Engineer: The target is a DUF1492 domain-containing protein from Veillonella.

Target sequence: MTAKEELIQIRQIDKALRSTELEIARCRADIYSVHAVDYSAERVSGGSHQDIADKIAILTELLDKANREWDQLINLRTEIRQKIANIDSYVLRAVLIEYYVLQKNWEQVADDMGYSIQHVYRIHGKALQAYQSKNYKDERE

Starting nanobody sequence: QVQLQESGGGLVQPGGSLRLSCAASGSSVSNLIMGWYRQPPGKQREWVATIMRTGLLVYADSVKGRFAISRDNAKNTVYLQMNDLKPEDTAVYYCNALPGTSDSWGQGTQVTVSS

The predicted pose of the binder on its target:
Amino acid sequence: MTAKEELIQIRQIDKALRSTELEIARCRADIYSVHAVDYSAERVSGGSHQDIADKIAILTELLDKANREWDQLINLRTEIRQKIANIDSYVLRAVLIEYYVLQKNWEQVADDMGYSIQHVYRIHGKALQAYQSKNYKDERE
Amino acid sequence: QVQLQESGGGLVQPGGSLRLSCAASGSSVSNLIMGWYRQPPGKQREWVATIMRTGLLVYADSVKGRFAISRDNAKNTVYLQMNDLKPEDTAVYYCNALPGTSDSWGQGTQVTVSS
Repeated sequence: MTAKEELIQIRQIDKALRSTELEIARCRADIYSVHAVDYSAERVSGGSHQDIADKIAILTELLDKANREWDQLINLRTEIRQKIANIDSYVLRAVLIEYYVLQKNWEQVADDMGYSIQHVYRIHGKALQAYQSKNYKDERE
Repeated sequence: QVQLQESGGGLVQPGGSLRLSCAASGSSVSNLIMGWYRQPPGKQREWVATIMRTGLLVYADSVKGRFAISRDNAKNTVYLQMNDLKPEDTAVYYCNALPGTSDSWGQGTQVTVSS
């Protein structure tokens, strides 16, 4: 496994978790919209309570999924932080922390470090090489 | 068990601002889905805003652009900044934490928007 393949996993899990979180937010909004605005409470058919129960079941599944994704993300962040700490250069560590651990986009990383985005891309390439060198043997860059 | 304590409610004029606080104990707010709900007089409790573990912020349409949820992990506290307040924002505001299958709720803090 290359350094880039490993480090991309943390961003992929973060994206999956954010997608699950959006589904949770939609599901909770639907549940509370039914409760909060019940113009037909006196005329509600026997299906309205079942509709809420179905939404709560979906919410429960989404929460379980989010909990698993969160645990995976925390474990991977801990592992990756330890591997980044093996890199001697604080500038190379900073790029990896900001992009992969803090989930910033490249424009934000450049702004924080005071570099052009093209210079950040070069630093990132060097940081991947240092990560690979310090943490893996006989792996291509 | 997560325990929540709201504060910062009060009487404010229309167009005014308030900041609500929710101090948590028993668990870190960074590990919880935290939210604000409100119960207007004579109505059922309704959702206001949520901050997810990743920092994703979600708002009810009625408060979007006027309210801002945030958290301070060091103080283990979640905030609701309420700007441009309107009489329909009058309610008891509740903090909520969702660590697993059961919600934890605070005691609530009264917000009254009146001339």

Analyst: All structures and binding outcomes here are computed predictions, not measurements.

Engineer: Numbering each chain sequentially, the first round is V58->M in the binder's CDR2, where valine rests against target A25. What happens?

Analyst: The modelled interface deteriorates sharply, and the binder has no reliable placement. Methionine may be too long for the space over A25. The starting design remains the reference, the best so far.

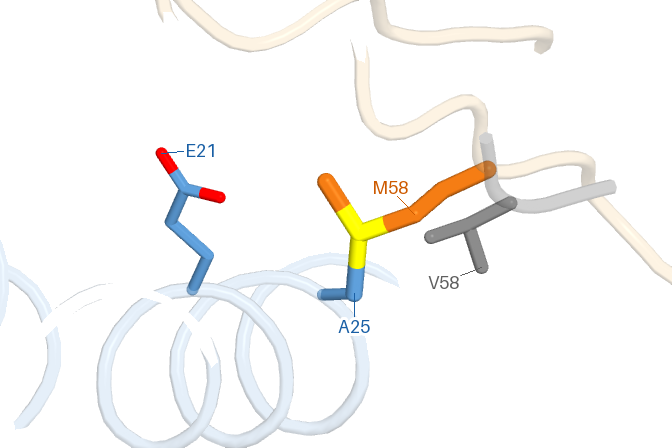
V58->M near target E21 and A25, with the old side chain gray, the new one orange and target residues blue. These views use one predicted model apiece and draw its polar contacts as dashes; the text follows the consensus of the predictions, so the two can differ.

Engineer: Also in CDR2, binder L56 lies against target E21 and L22. What about L56->K?

Analyst: It is expected to hurt badly, with no convincing pose. Although E21 is acidic, target R18 is nearby and may repel the lysine.

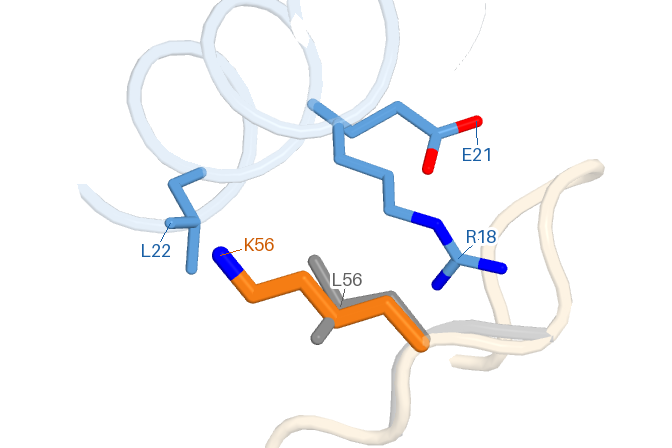
L56->K laid onto the earlier pose, with target R18, E21 and L22.

Engineer: Next is S30->M + N31->E in CDR1. Both original residues graze target W70, and N31 also brushes I74.

Analyst: The modelled interface deteriorates. M30 still only grazes W70, E31 has no steady partner, and binder R53 and T54 lose their backbone hydrogen bonds to target E21. The pair may disturb neighbouring CDR2, but neither mutation can be singled out.

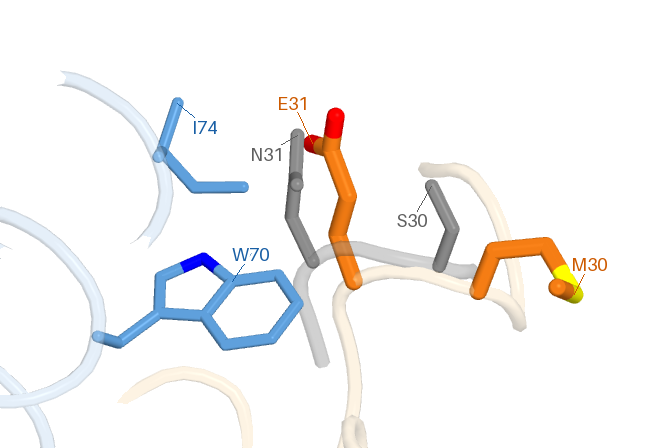
S30->M + N31->E with target W70 and I74.

Engineer: And M52->F + D103->E? M52 in CDR2 covers target E21, I24 and A25, while D103 in CDR3 has no lasting contact.

Analyst: This pair is expected to help, and it becomes the reference. F52 covers the same residues, E103 has no steady partner here, and binder R53 loses its backbone hydrogen bond to E21. A rigid ring may fit that helical patch more snugly, though the credit cannot be divided between the mutations.

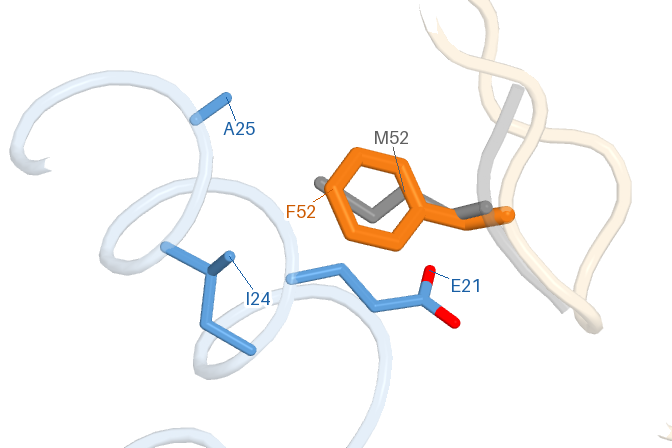
M52->F with target E21, I24 and A25.

Engineer: With that ring on target E21, I24 and A25, what does F52->K do?

Analyst: The modelled interface deteriorates severely, leaving no dependable pose. Burying a charge against I24 and A25 probably costs more than E21 can repay.

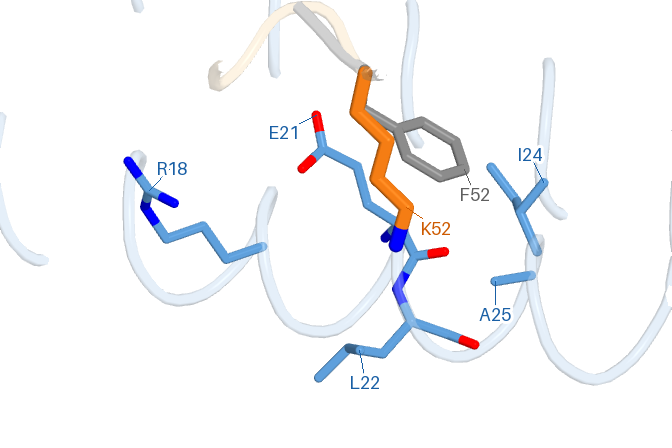
F52->K laid onto the earlier pose, with target R18, E21, L22, I24 and A25.

Engineer: Does L56->K behave differently on this reference, where the leucine still touches target E21 and L22?

Analyst: Again it is expected to hurt greatly, and the binder finds no trustworthy position. The apparent mismatch with positive charge persists with F52 and E103 present.

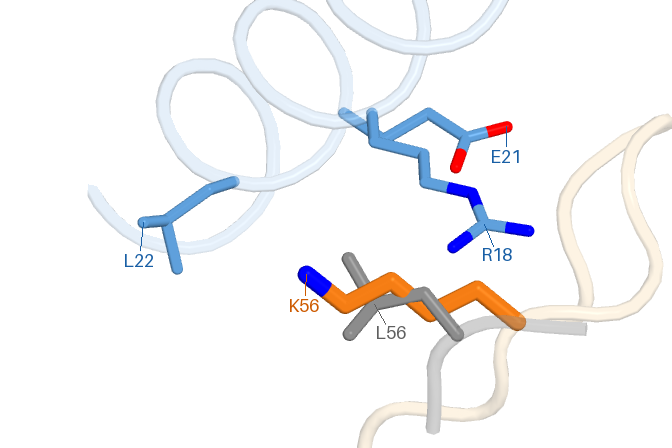
L56->K with target R18, E21 and L22.

Engineer: Now N31->L + R53->S. N31 skims target W70, while R53 in CDR2 leans on W70 and hydrogen-bonds to target N67.

Analyst: A large deterioration of the modelled interface follows, with no credible pose. Serine is probably too short to replace arginine's contacts, but this round cannot separate that from the CDR1 mutation.

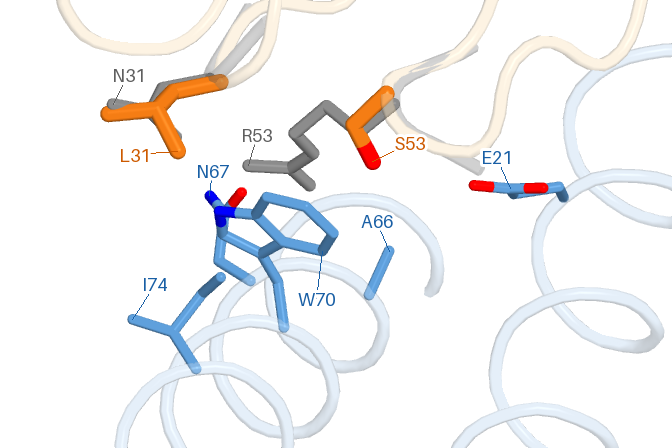
N31->L + R53->S laid onto the earlier pose, with target E21, A66, N67, W70 and I74.

Engineer: What about R53->M + G100->F? R53 holds target N67 and W70, and G100 in CDR3 lightly touches L63 and N67.

Analyst: The modelled interface holds about level, so the reference stays. M53 lies against target A66 and W70, and its backbone hydrogen-bonds to E21. F100 makes no steady contact, while binder N31 gains a hydrogen bond to W70. Methionine may stand in for arginine's long hydrocarbon stem, although the paired mutations could mask each other.

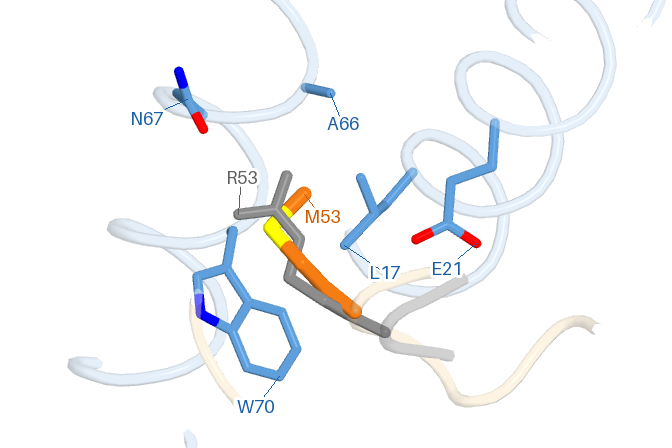
R53->M with target L17, E21, A66, N67 and W70.

Engineer: And G100->N alone, given the glycine's faint contact with target L63 and N67?

Analyst: It is expected to make little difference and is not kept. N100 only brushes N67, suggesting a position at the edge of the interface.

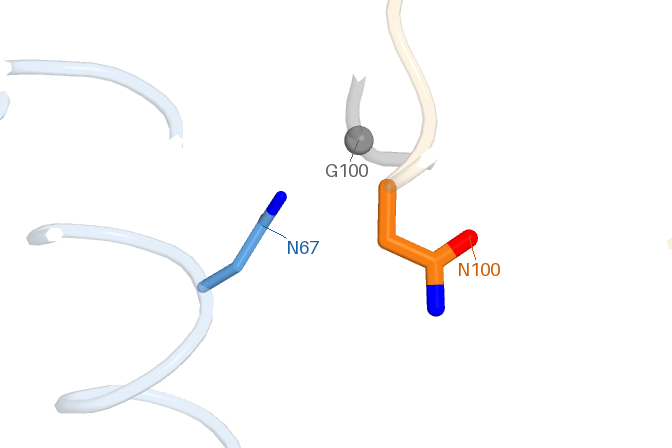
G100->N with target N67.

Engineer: Staying in CDR3, P99 grazes target N67 and T101 grazes target D64. How does P99->N + T101->H fare?

Analyst: The modelled interface is essentially unchanged, as is the reference. H101 meets target T60 and hydrogen-bonds to D64, but N99 has no steady partner and binder T54 loses its backbone hydrogen bond to E21. Gains and losses may cancel.

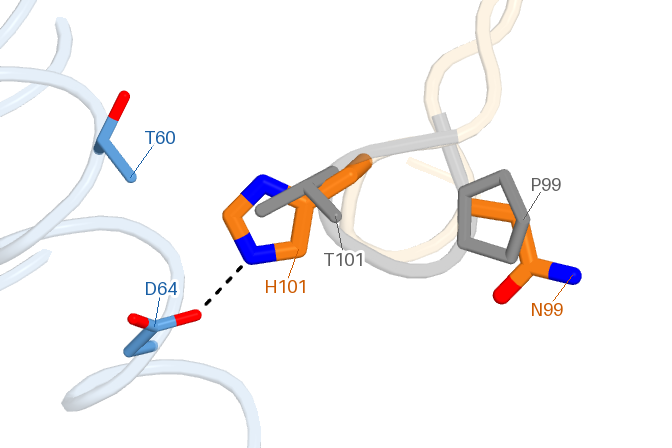
P99->N + T101->H with target T60 and D64.

Engineer: Back at binder L56, against target E21 and L22, what does L56->Q do?

Analyst: The modelled interface improves, and Q56 joins F52 and E103 in the reference. Glutamine keeps contact with L22, rests against R18, and hydrogen-bonds to both E21 and the R18 backbone, although binder T54 loses its backbone bond to E21. A neutral amide probably suits this mixed patch because it adds polar bonds without bringing lysine's charge.

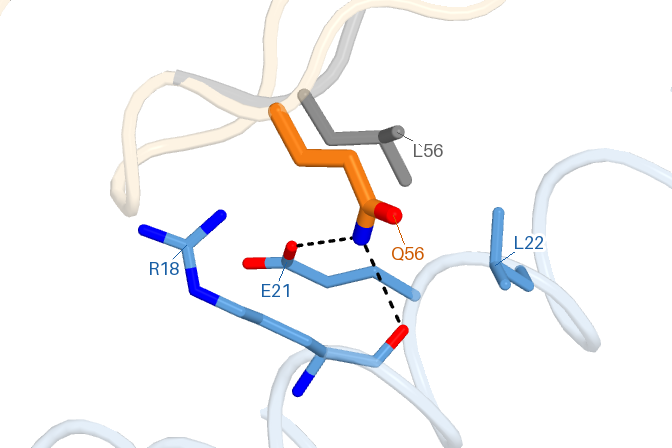
L56->Q with target R18, E21 and L22.

Engineer: Next is F52->S, replacing the ring over target E21, I24 and A25.

Analyst: That is expected to hurt substantially, and no reliable pose emerges. Small, polar serine likely leaves the hydrophobic patch uncovered.

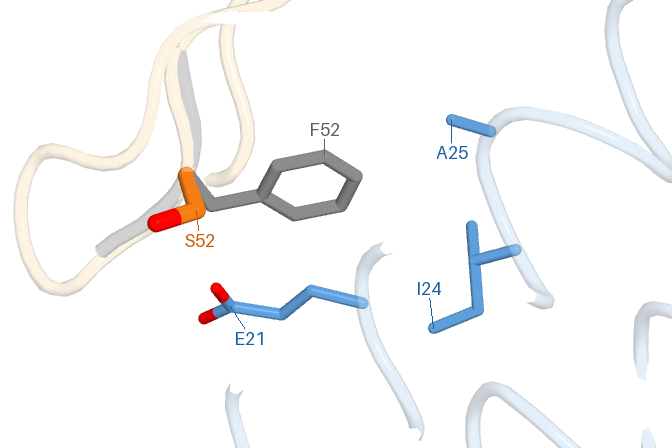
F52->S laid onto the earlier pose, with target E21, I24 and A25.

Engineer: And F52->L, over those same target residues?

Analyst: The modelled interface comes out about even, so F52 stays. L52 touches target E21, L22 and A25. Binder I33 picks up E21 and I24, and binder R45 reaches target Y32. Meanwhile T54 and Q56 lose hydrogen bonds to E21, and Q56 loses its bond to the R18 backbone. Hydrophobic bulk seems to matter more here than aromaticity.

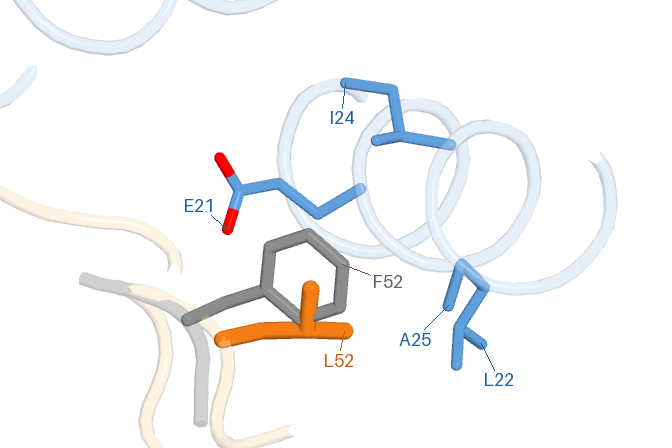
F52->L with target E21, L22, I24 and A25.

Engineer: Consider R53->W + T54->R. R53 engages target N67 and W70. T54 nestles against target L17, R18 and E21, hydrogen-bonding to E21 and, through backbone, to R18.

Analyst: The modelled interface deteriorates drastically, without a convincing pose. Arginine may crowd threonine's pocket and repel R18, or tryptophan may be too broad beside W70. Either or both could be responsible.

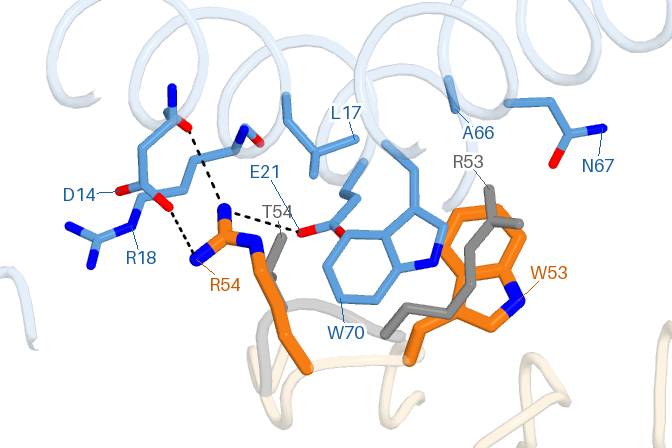
R53->W + T54->R with target D14, L17, R18, E21, A66, N67 and W70.

Engineer: What does R53->N do alone, in place of the arginine that bonds to target N67 and leans on W70?

Analyst: It is expected to hurt heavily, and the binder's placement becomes uncertain. Asparagine can form hydrogen bonds, but probably lacks the reach and the nonpolar stem to lie along W70.

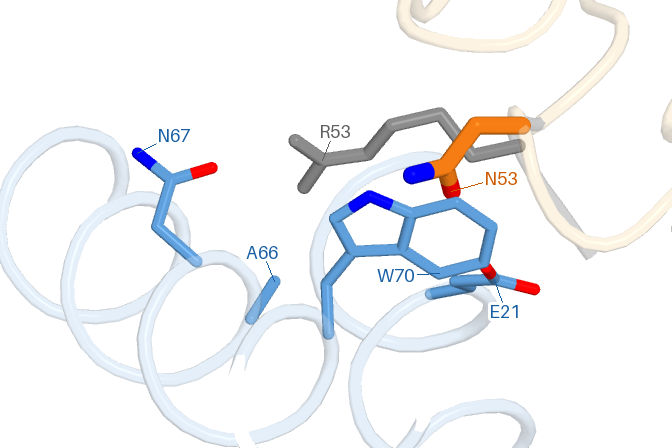
R53->N laid onto the earlier pose, with target E21, A66, N67 and W70.

Engineer: Now Q56->L + S102->E. Q56 touches target R18 and L22 and bonds to E21 and the R18 backbone. S102 in CDR3 has no steady contact.

Analyst: The modelled interface deteriorates. L56 retains only L22, and E102 finds no partner. Losing glutamine's hydrogen bonds is the likely cause, consistent with the gain from L56->Q alone, though E102 may contribute.

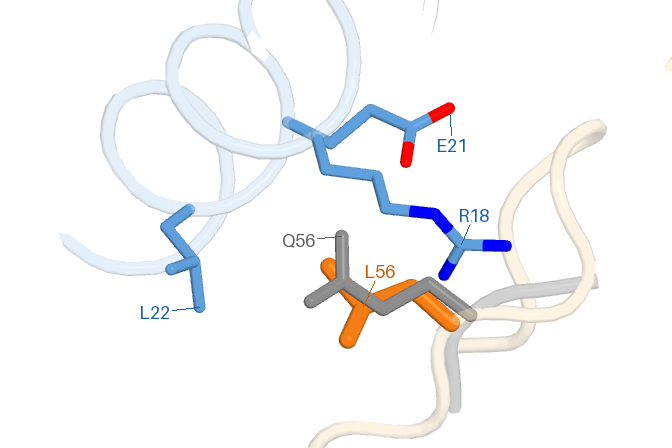
Q56->L with target R18, E21 and L22.

Engineer: What about R53->S by itself, at the position that contacts target N67 and W70?

Analyst: This is expected to hurt severely, with no dependable pose. Serine therefore does the damage even without N31->L, supporting the inference that a short polar side chain cannot bridge this gap.

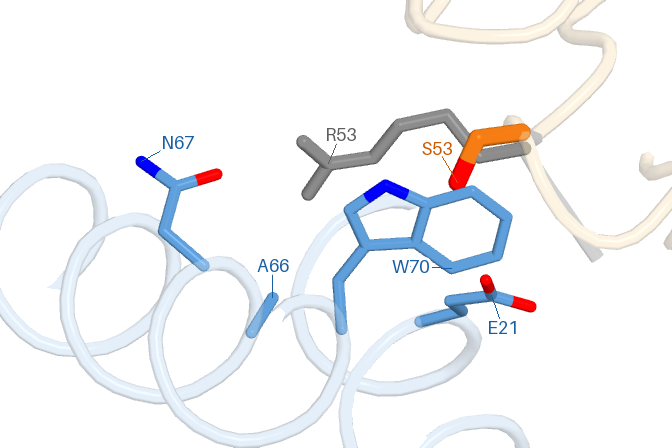
R53->S laid onto the earlier pose, with target E21, A66, N67 and W70.

Engineer: Which design comes out best overall?

Analyst: The one carrying M52->F + L56->Q + D103->E. Its modelled interface improves greatly on the start, although the prediction is only moderately confident.

Final nanobody sequence: QVQLQESGGGLVQPGGSLRLSCAASGSSVSNLIMGWYRQPPGKQREWVATIFRTGQLVYADSVKGRFAISRDNAKNTVYLQMNDLKPEDTAVYYCNALPGTSESWGQGTQVTVSS

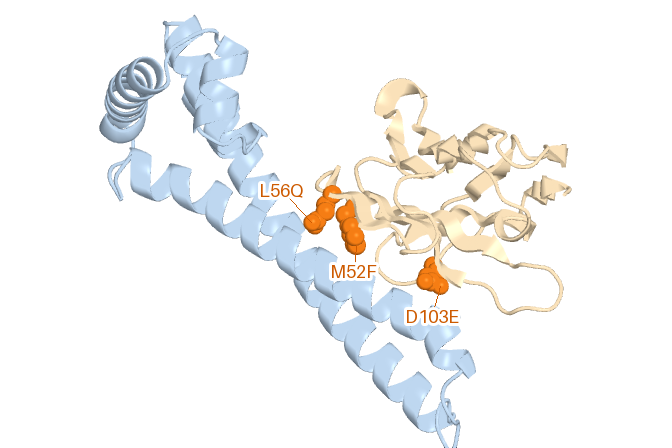
The final complex, with the target pale blue, the binder pale orange and the side chains that differ from the start as orange spheres.

Engineer: So what does this target want from a binder?

Analyst: The predictions favor a close CDR2 fit along the target helix from L17 to A25. Binder position 52 suits a sizeable hydrophobic residue, with phenylalanine and leucine about equal. Position 53 appears to need a long, flexible side chain against target W70, such as arginine or perhaps methionine. Position 56 does best with neutral, hydrogen-bonding glutamine beside target R18 and E21. Compact T54 and V58 are worth keeping, though each faces only one alternative here, and for T54 only within a pair.

In the final model, target R28 forms hydrogen bonds with binder Y37 and N96 and a salt bridge with E103. That bridge is absent when E103 first appears, and its own benefit is never isolated. Binder L98 touches target R28 and L63, while framework Y37 and W105 cover target Y32, and W47 covers A29.

The predictions disfavor lysine at binder positions 52 and 56, serine at 52, short polar residues at 53 and methionine at 58. The mutations tried at CDR3 positions 99 to 101 bring no net gain.